Designing a nanobody against a Paenibacillus DUF2004 protein

The target is a DUF2004 domain-containing protein from Paenibacillus, possibly a single domain of it: MTLFEELVNLLGNNVEIATIEGTEKLFQAFVEKYPVTRWGRIDWGVLKEKYETASIEGAAEIIDTKLKNSRLQKVNVLWNYSDAPSVQVELDQVINFIDDFITVGSDTWIVGLDFSFVIEFFHEGEITLGFLSL

The starting nanobody, numbered sequentially along its chain rather than by an antibody scheme, is: QVQLAESGGGLVQPGGSLRLSCSASGGIFILNEMGWYRQAPGKQRELVASIGAGTSGKTNYADSVKGRFTISRDNVEKRVYLEMNNLKPEDTAVYYCNAFGPGGEYWGQGTQVTVSS

Predicted complex (target, then binder):
């Protein structure tokens, strides 16, 4: 059983899994909103509003403060791993099972459904929260 | 791990046309910048054309091929193409597909293009 399959089994009915085509379309929309560098991370140099955090809980607190959103809001989770389709899940579920989410691929992006925010878990251990100014 | 395979090379007369294709597997294709390089015997490998990651698709061409060559990508089929028109003897080289992105830089094995009468 793959780590992705273990995650899906853990979440049960709380997770919605995209198709391969849906995952590719989601990546296309994602890179239009959050440009990536040639090295495969978000180009943080072009985002005006960003924060480094020590944990997913820290990122969620900043999101709560700035957007006044419930942690029950849905997010899309994208992985830098071609065999893992994206999933849609409540942010609370990501927070509760963060270690299971971030092990699926080398990098993990947790994106609001409207792309208003992104949390990047980079493979070197950096956690960065960004907001899209719209 | 990105793996690249080129095809479409061959022998063509001056003024002729060829279409090179490169298939990519592994990685997340849309996160990669794609390109074509060429190397003639005794010369350094040089950029021919590149196309940016994502949906912007910003292209860049060597001056020697502008107006004659066109790079494009198909993100669904995970392919990159080089349309080569009005070929000249100086275009004779091994053409290499290149990918740059997460995990670094990757090269194909190359495909020979020979422009000769």
């Amino acid at each position: 059983m793959t780590l992705f399959e273990e995650l899906v089994n853990l979440l049960g009915n709380n997770v919605e899994i995209a198709t391969i085509e849906g995952t590719e379309k989601l990546f296309q929309a994602f890179v239009e909103k959050y440009p990536v560098t040639r090295w495969g991370r978000i180009d943080w140099g072009v985002l005006k509003e960003k924060y480094e955090t020590a944990s997913i809980e820290g990122a969620a607190e900043i999101i709560d403060t700035k957007l006044k959103n419930s942690r029950l809001q849905k997010v899309n989770v994208l992985w830098n791993y071609s065999d893992a389709p994206s999933v849609q899940v409540e942010l609370d579920q990501v927070i509760n099972f963060i270690d299971d989410f971030i092990t699926v691929g080398s990098d993990t992006w947790i994106v609001g459904l409207d792309f208003s925010f992104v949390i990047e878990f980079f493979h070197e251990g950096e956690i960065t929260l960004g907001f899209l100014s719209l | 791990q990105v793996q690249l395979a080129e095809s479409g090379g061959g022998l063509v007369q001056p003024g002729g046309s060829l279409r090179l294709s490169c298939s990519a597997s592994g990685g997340i294709f849309i996160l990669n910048e794609m390109g074509w390089y060429r190397q003639a015997p005794g010369k350094q490998r040089e950029l021919v054309a590149s196309i940016g990651a994502g949906t912007s698709g910003k292209t860049n061409y060597a001056d020697s091929v502008k107006g004659r060559f066109t790079i494009s990508r198909d993100n669904v089929e995970k392919r990159v193409y080089l349309e080569m028109n009005n070929l000249k003897p100086e275009d004779t080289a091994v053409y290499y597909c290149n990918a740059f992105g997460p995990g670094g830089e990757y090269w194909g094995q190359g495909t020979q293009v020979t422009v000769s009468s």

All structures here, and the direction of every change in binding, are computational predictions that no measurement has confirmed.

The first variant, G54N in the nanobody's CDR2, is expected to be a weaker binder than the starting design, which remains the template, the best design so far. G54 only grazes the target's V31, and with asparagine the complex cannot be modelled with confidence. Glycine fits tight spaces and allows unusual backbone angles, and either property could matter here.

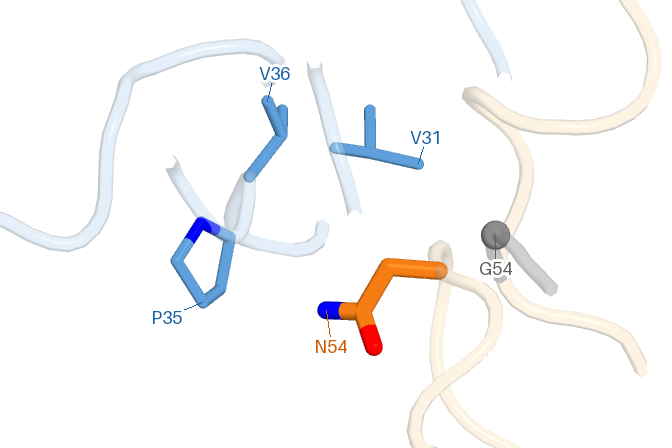
G54N near target residues V31, P35 and V36, with the old side chain in gray, the new one in orange and the target's residues in blue. Each close-up shows one of several predicted models, with close polar atoms joined by dashes; the text goes by what most predictions agree on, which may be fewer bonds.

I30R, in CDR1, is also expected to bind more weakly. The isoleucine rests against Q28 on a target helix, while the arginine variant has no reliable placement. A long, charged side chain may be a poor replacement for a compact nonpolar one on this surface.

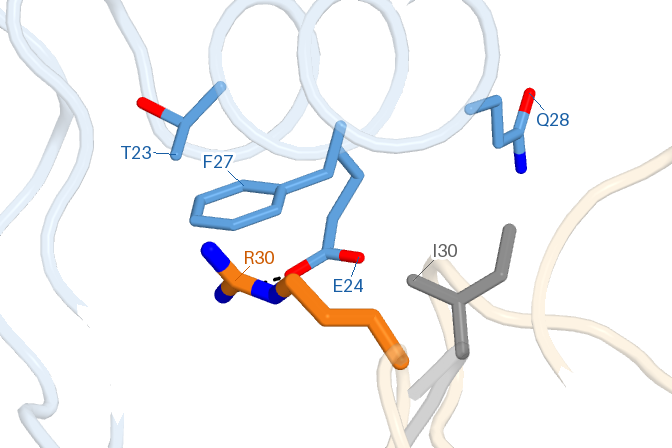
I30R with target residues T23, E24, F27 and Q28.

With L31F, next door in CDR1, the prediction is again a weaker binder. L31 lies against the target's V36 and W109, a hydrophobic patch formed by a loop and a strand. Phenylalanine is hydrophobic too, but the model no longer settles on a binding position, so the larger, flat ring may not fit.

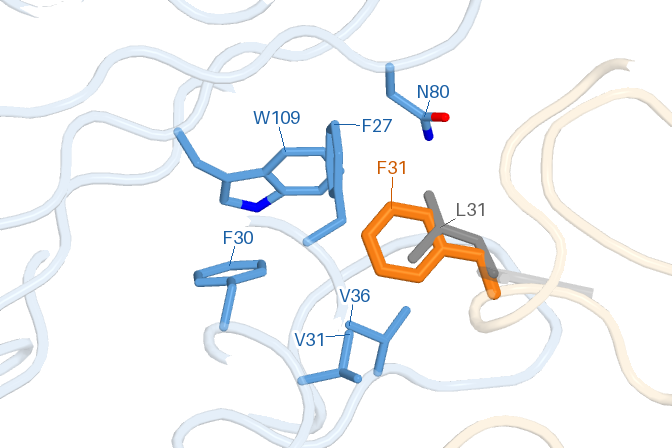
L31F among target residues F27, F30, V31, V36, N80 and W109.

I30F is expected to make a weaker binder as well. The isoleucine's contact with the target's Q28 gives way to an uncertain complex. Both a charged and an aromatic replacement have now fallen short, which suggests that their shared extra bulk is the trouble.

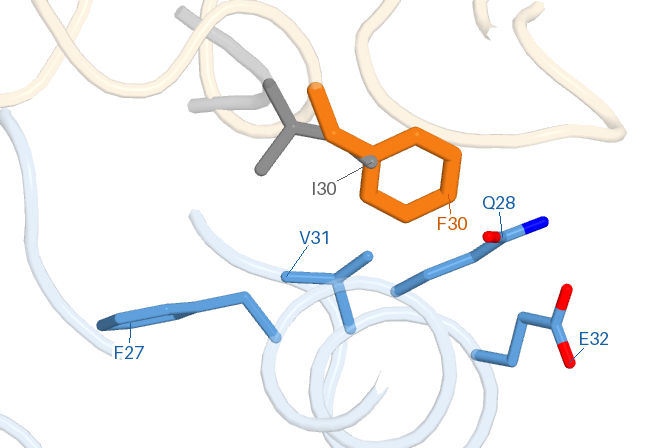
I30F beside target residues F27, Q28, V31 and E32.

N32L, also in CDR1, is expected to be a stronger binder and becomes the template. Neither the asparagine nor the leucine holds a consistent contact with the target. The gain appears further along the loop, where the backbone of the nanobody's G26 now forms a hydrogen bond with the target's S82. The leucine may act indirectly by influencing how CDR1 sits, though the contacts do not show how.

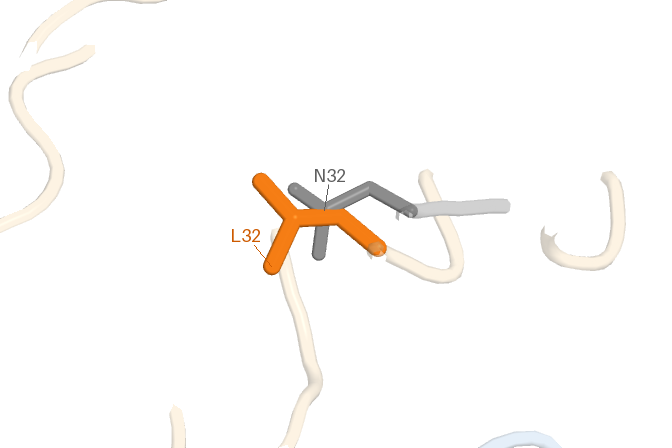
N32L, with no target residue close enough to be drawn.

Adding G27Q to the N32L template gives what is expected to be a much weaker binder, and the template stays. G27, in CDR1, only brushes the target's S82, and the glutamine variant cannot be placed reliably. So light a contact does little to explain so large a drop; the loop in this template may rely on glycine's flexibility.

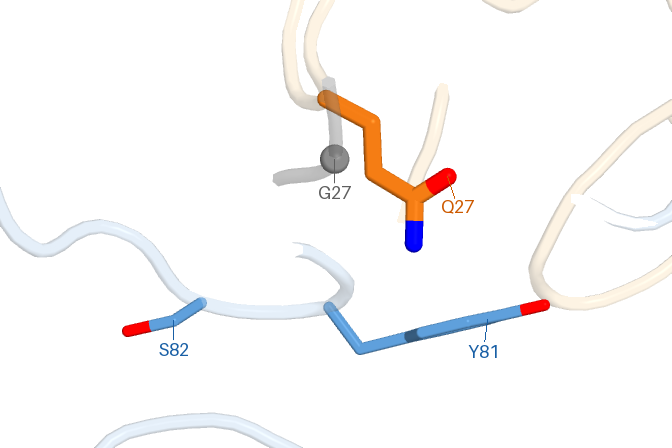
G27Q near target residues Y81 and S82.

I28S, the next position in CDR1, is likewise expected to be a much weaker binder. The isoleucine nestles against the target's F27 and S82, and with serine no dependable complex emerges. A small, polar side chain cannot cover an aromatic ring as isoleucine does, so this probably removes a hydrophobic anchor.

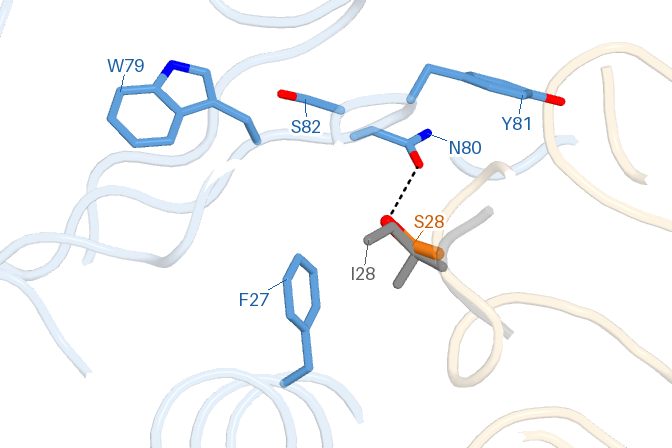
I28S with target residues F27, W79, N80, Y81 and S82.

In CDR3, P102S is expected to yield a stronger binder, and it joins N32L in the template. Proline leans on the target's W39, G40 and N80. Serine instead forms a backbone-to-backbone hydrogen bond with W39 and a hydrogen bond to N80. It brings a backbone NH and a hydroxyl, both of which proline lacks, and these plausibly suit a site with polar groups to pair.

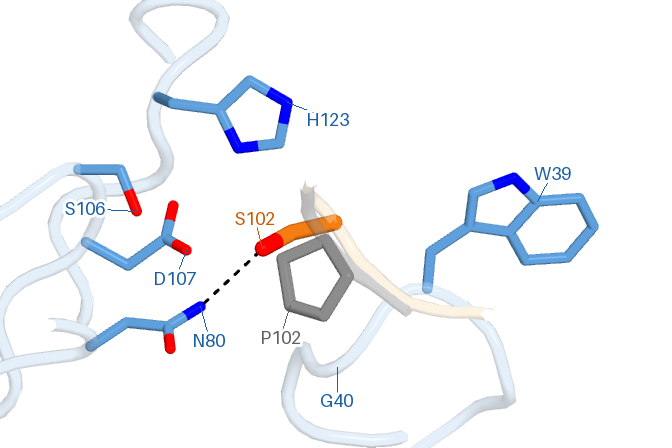
P102S among target residues W39, G40, N80, S106, D107 and H123.

A much weaker binder is expected from L31V. Leucine reaches the target's V36 and W109, whereas the valine variant has no trustworthy binding position. Valine is shorter and branches right next to the backbone, so it may fail to fill the patch. Together with L31F, this suggests that being hydrophobic is not enough here.

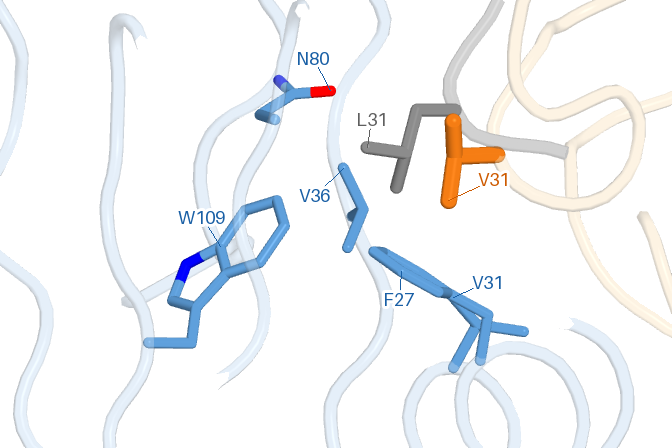
L31V with target residues F27, V31, V36, N80 and W109.

T55N, in CDR2, is expected to bind about as well as the template, so threonine stays. T55 sits against E32 on the target helix. Asparagine keeps that contact and adds hydrogen bonds to E32 and to the backbone of Q28. Such bonds may only replace ones that the same groups would make with water, which could explain why they bring no clear gain.

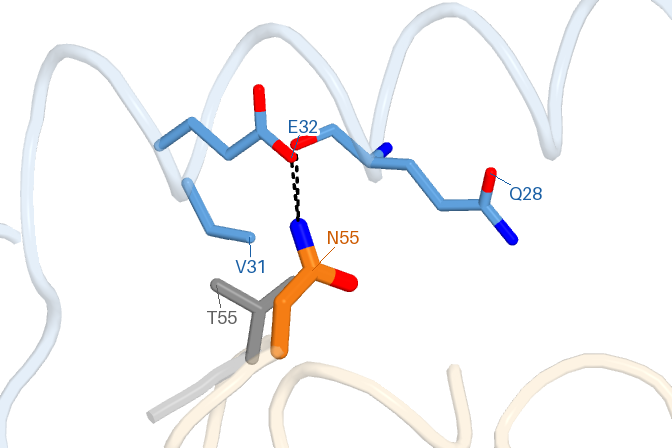
T55N beside target residues Q28, V31 and E32.

The CDR3 substitution F100D is expected to produce a weaker binder. Phenylalanine lies against the target's R38 and W39, while aspartate forms a salt bridge with R38 and gives up the packing. An aromatic ring is a good partner for both arginine and tryptophan, and the new charge pair apparently does not make up for its loss.

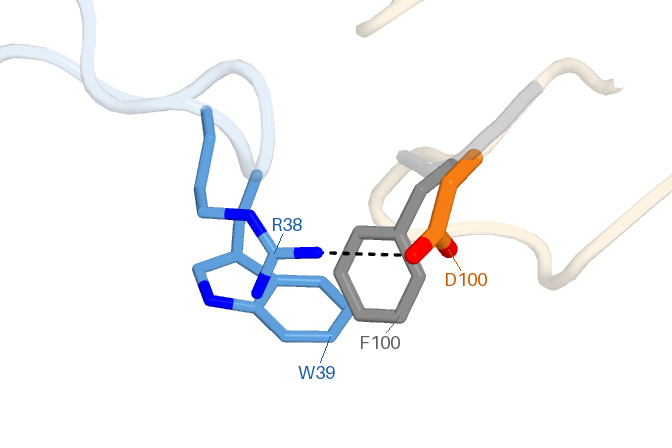
F100D with target residues R38 and W39.

S102G is expected to be a weaker binder than the serine-bearing template. The hydrogen bonds to the target's W39 backbone and N80 disappear, leaving only a faint touch on N80. Glycine also has a backbone NH, so serine's advantage probably involves its hydroxyl, or the firmer loop shape it allows.

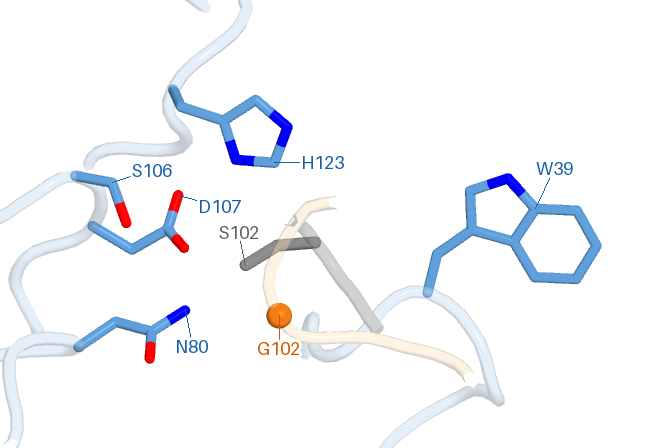
S102G with target residues W39, N80, S106, D107 and H123.

For G101S, one step back in CDR3, the expectation is also a weaker binder. Glycine skims the target's R38 and W39, and serine skims only R38. The nanobody's neighboring S102 shifts toward W39, packing against it and hydrogen bonding to its backbone, but loses its bond to N80. The added side chain seems to rearrange the loop while contributing little itself.

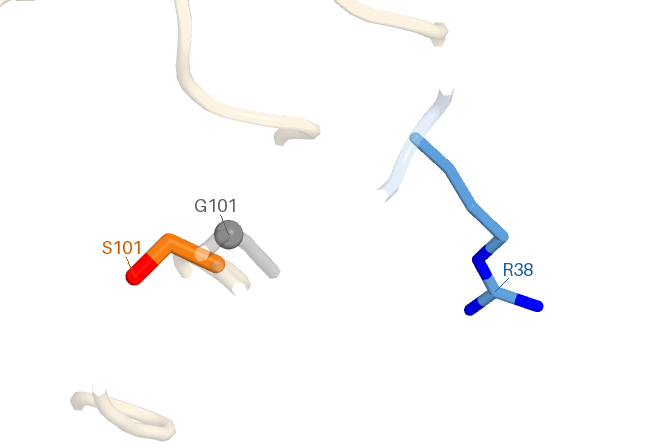
G101S next to target residue R38.

L31I is expected to be a much weaker binder, although isoleucine has exactly the same atoms as leucine. It keeps the contact with the target's V36 but loses W109. Like valine, it branches next to the backbone, and both fare worse than phenylalanine. Leucine's shape, with its branch further out, appears to be what lets it span this patch.

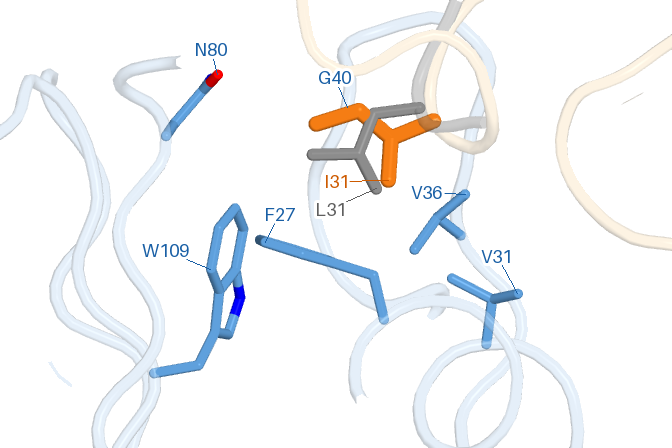
L31I among target residues F27, V31, V36, G40, N80 and W109.

Back in CDR2, G54T is expected to give a weaker binder. Threonine packs against the target's P35, where glycine only grazed V31. Meanwhile the nanobody's I30 trades its contact with the target's Q28 for one with F27. As with G54N, a side chain here may nudge the nanobody out of its preferred position.

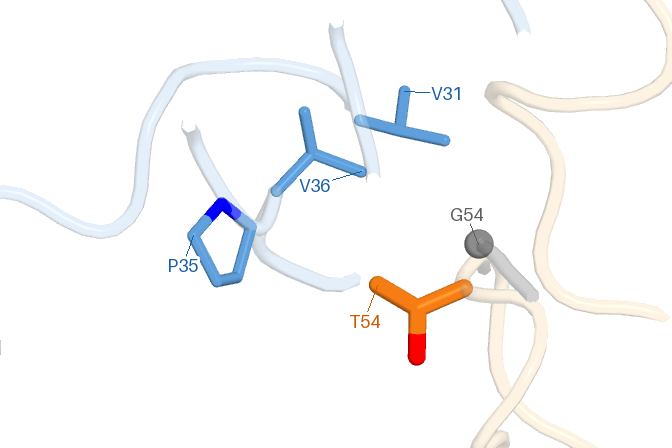
G54T near target residues V31, P35 and V36.

E33D, in CDR1, keeps the negative charge yet is expected to be a weaker binder. Both glutamate and aspartate pack against the target's R38 and form a salt bridge with it, so the contacts do not explain the difference. The shorter side chain may reach the arginine with less favorable geometry.

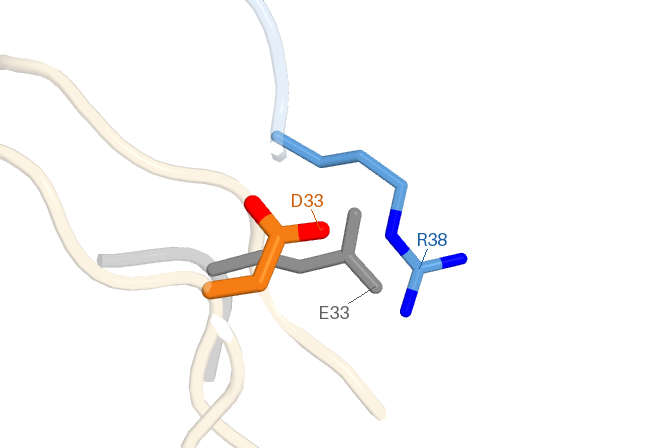
E33D with target residue R38.

G27Q, now made on the N32L+P102S template, is expected to be a stronger binder and is carried forward. Where glycine brushed the target's S82, glutamine packs against N80. The nanobody's G26 gains a backbone-to-backbone hydrogen bond with S82, the backbone of its I28 bonds to N80, and its G101 pairs with the backbone of the target's R38. In exchange, I28 loses its packing on S82 and S102 loses its bond to N80.

The same substitution was predicted to be very harmful earlier, and the two templates differ only by P102S. Both CDR1 and position 102 reach the target's N80, so replacing the proline may have let the loops settle around it differently. A substitution's value can depend on the rest of the sequence.

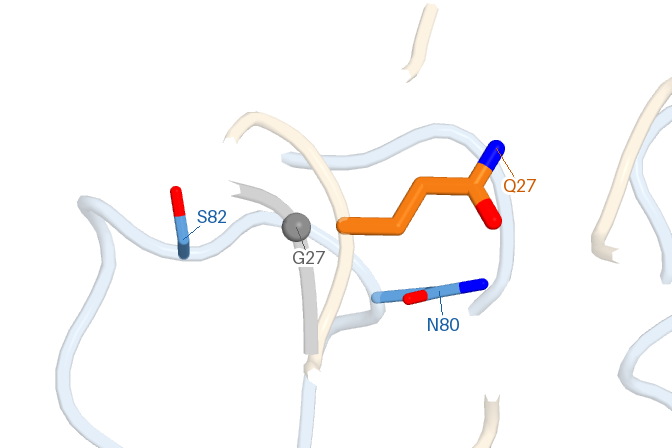
G27Q with target residues N80 and S82.

E33Y is expected to be a weaker binder than the new template, and glutamate stays. Tyrosine still packs against the target's R38 but cannot form the salt bridge, and a new hydrogen bond from the nanobody's S102 to the target's S106 does not appear to compensate. Taken with E33D, this suggests that the position needs both glutamate's charge and its reach.

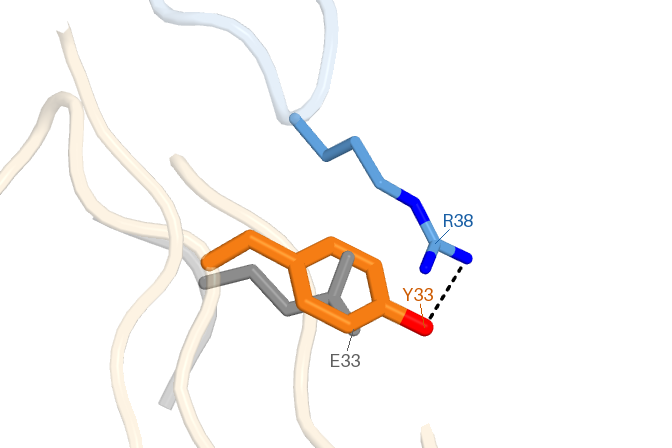
E33Y beside target residue R38.

The best design overall is G27Q+N32L+P102S, which has a confidently modelled interface and is expected to be a much stronger binder than the starting nanobody: QVQLAESGGGLVQPGGSLRLSCSASGQIFILLEMGWYRQAPGKQRELVASIGAGTSGKTNYADSVKGRFTISRDNVEKRVYLEMNNLKPEDTAVYYCNAFGSGGEYWGQGTQVTVSS

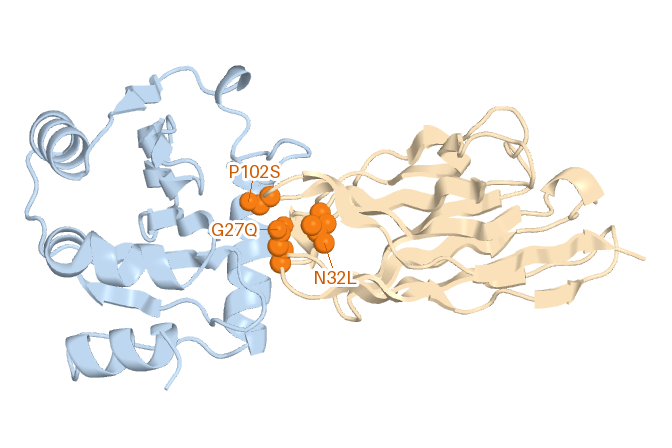
The whole final complex, with the target in pale blue, the nanobody in pale orange and the side chains that differ from the start as orange spheres.

The predictions favor a binder whose CDR1 presents well-fitted aliphatic side chains to the target's hydrophobic surface: I28 against F27 and N80, I30 against Q28 and V31, and L31 against F27, V36 and W109. They disfavor a small polar residue at 28, bulkier ones at 30, and even close relatives of leucine at 31. Leucine at 32 is favored without any steady contact. Glutamine at 27 is favored only with serine at 102, in a design where the backbones of G26 and I28 hydrogen bond to the target's S82 and N80.

At the target's R38 and W39 loop, the predictions favor glutamate at the binder's position 33 for the salt bridge, an aromatic ring at 100 for packing, and glycine at 101 for a close backbone pairing. Position 102 does best with serine, whose hydrogen bonds in the final model go to the target's D107 and H123. The framework residue K78 also forms a salt bridge with the target's E24, though no variant tests its importance. In CDR2, glycine is preferred at 54, while 55 accepts threonine or asparagine. Overall, the predictions argue against trading away good packing for a charge pair, or adding side chains at 54 and 101.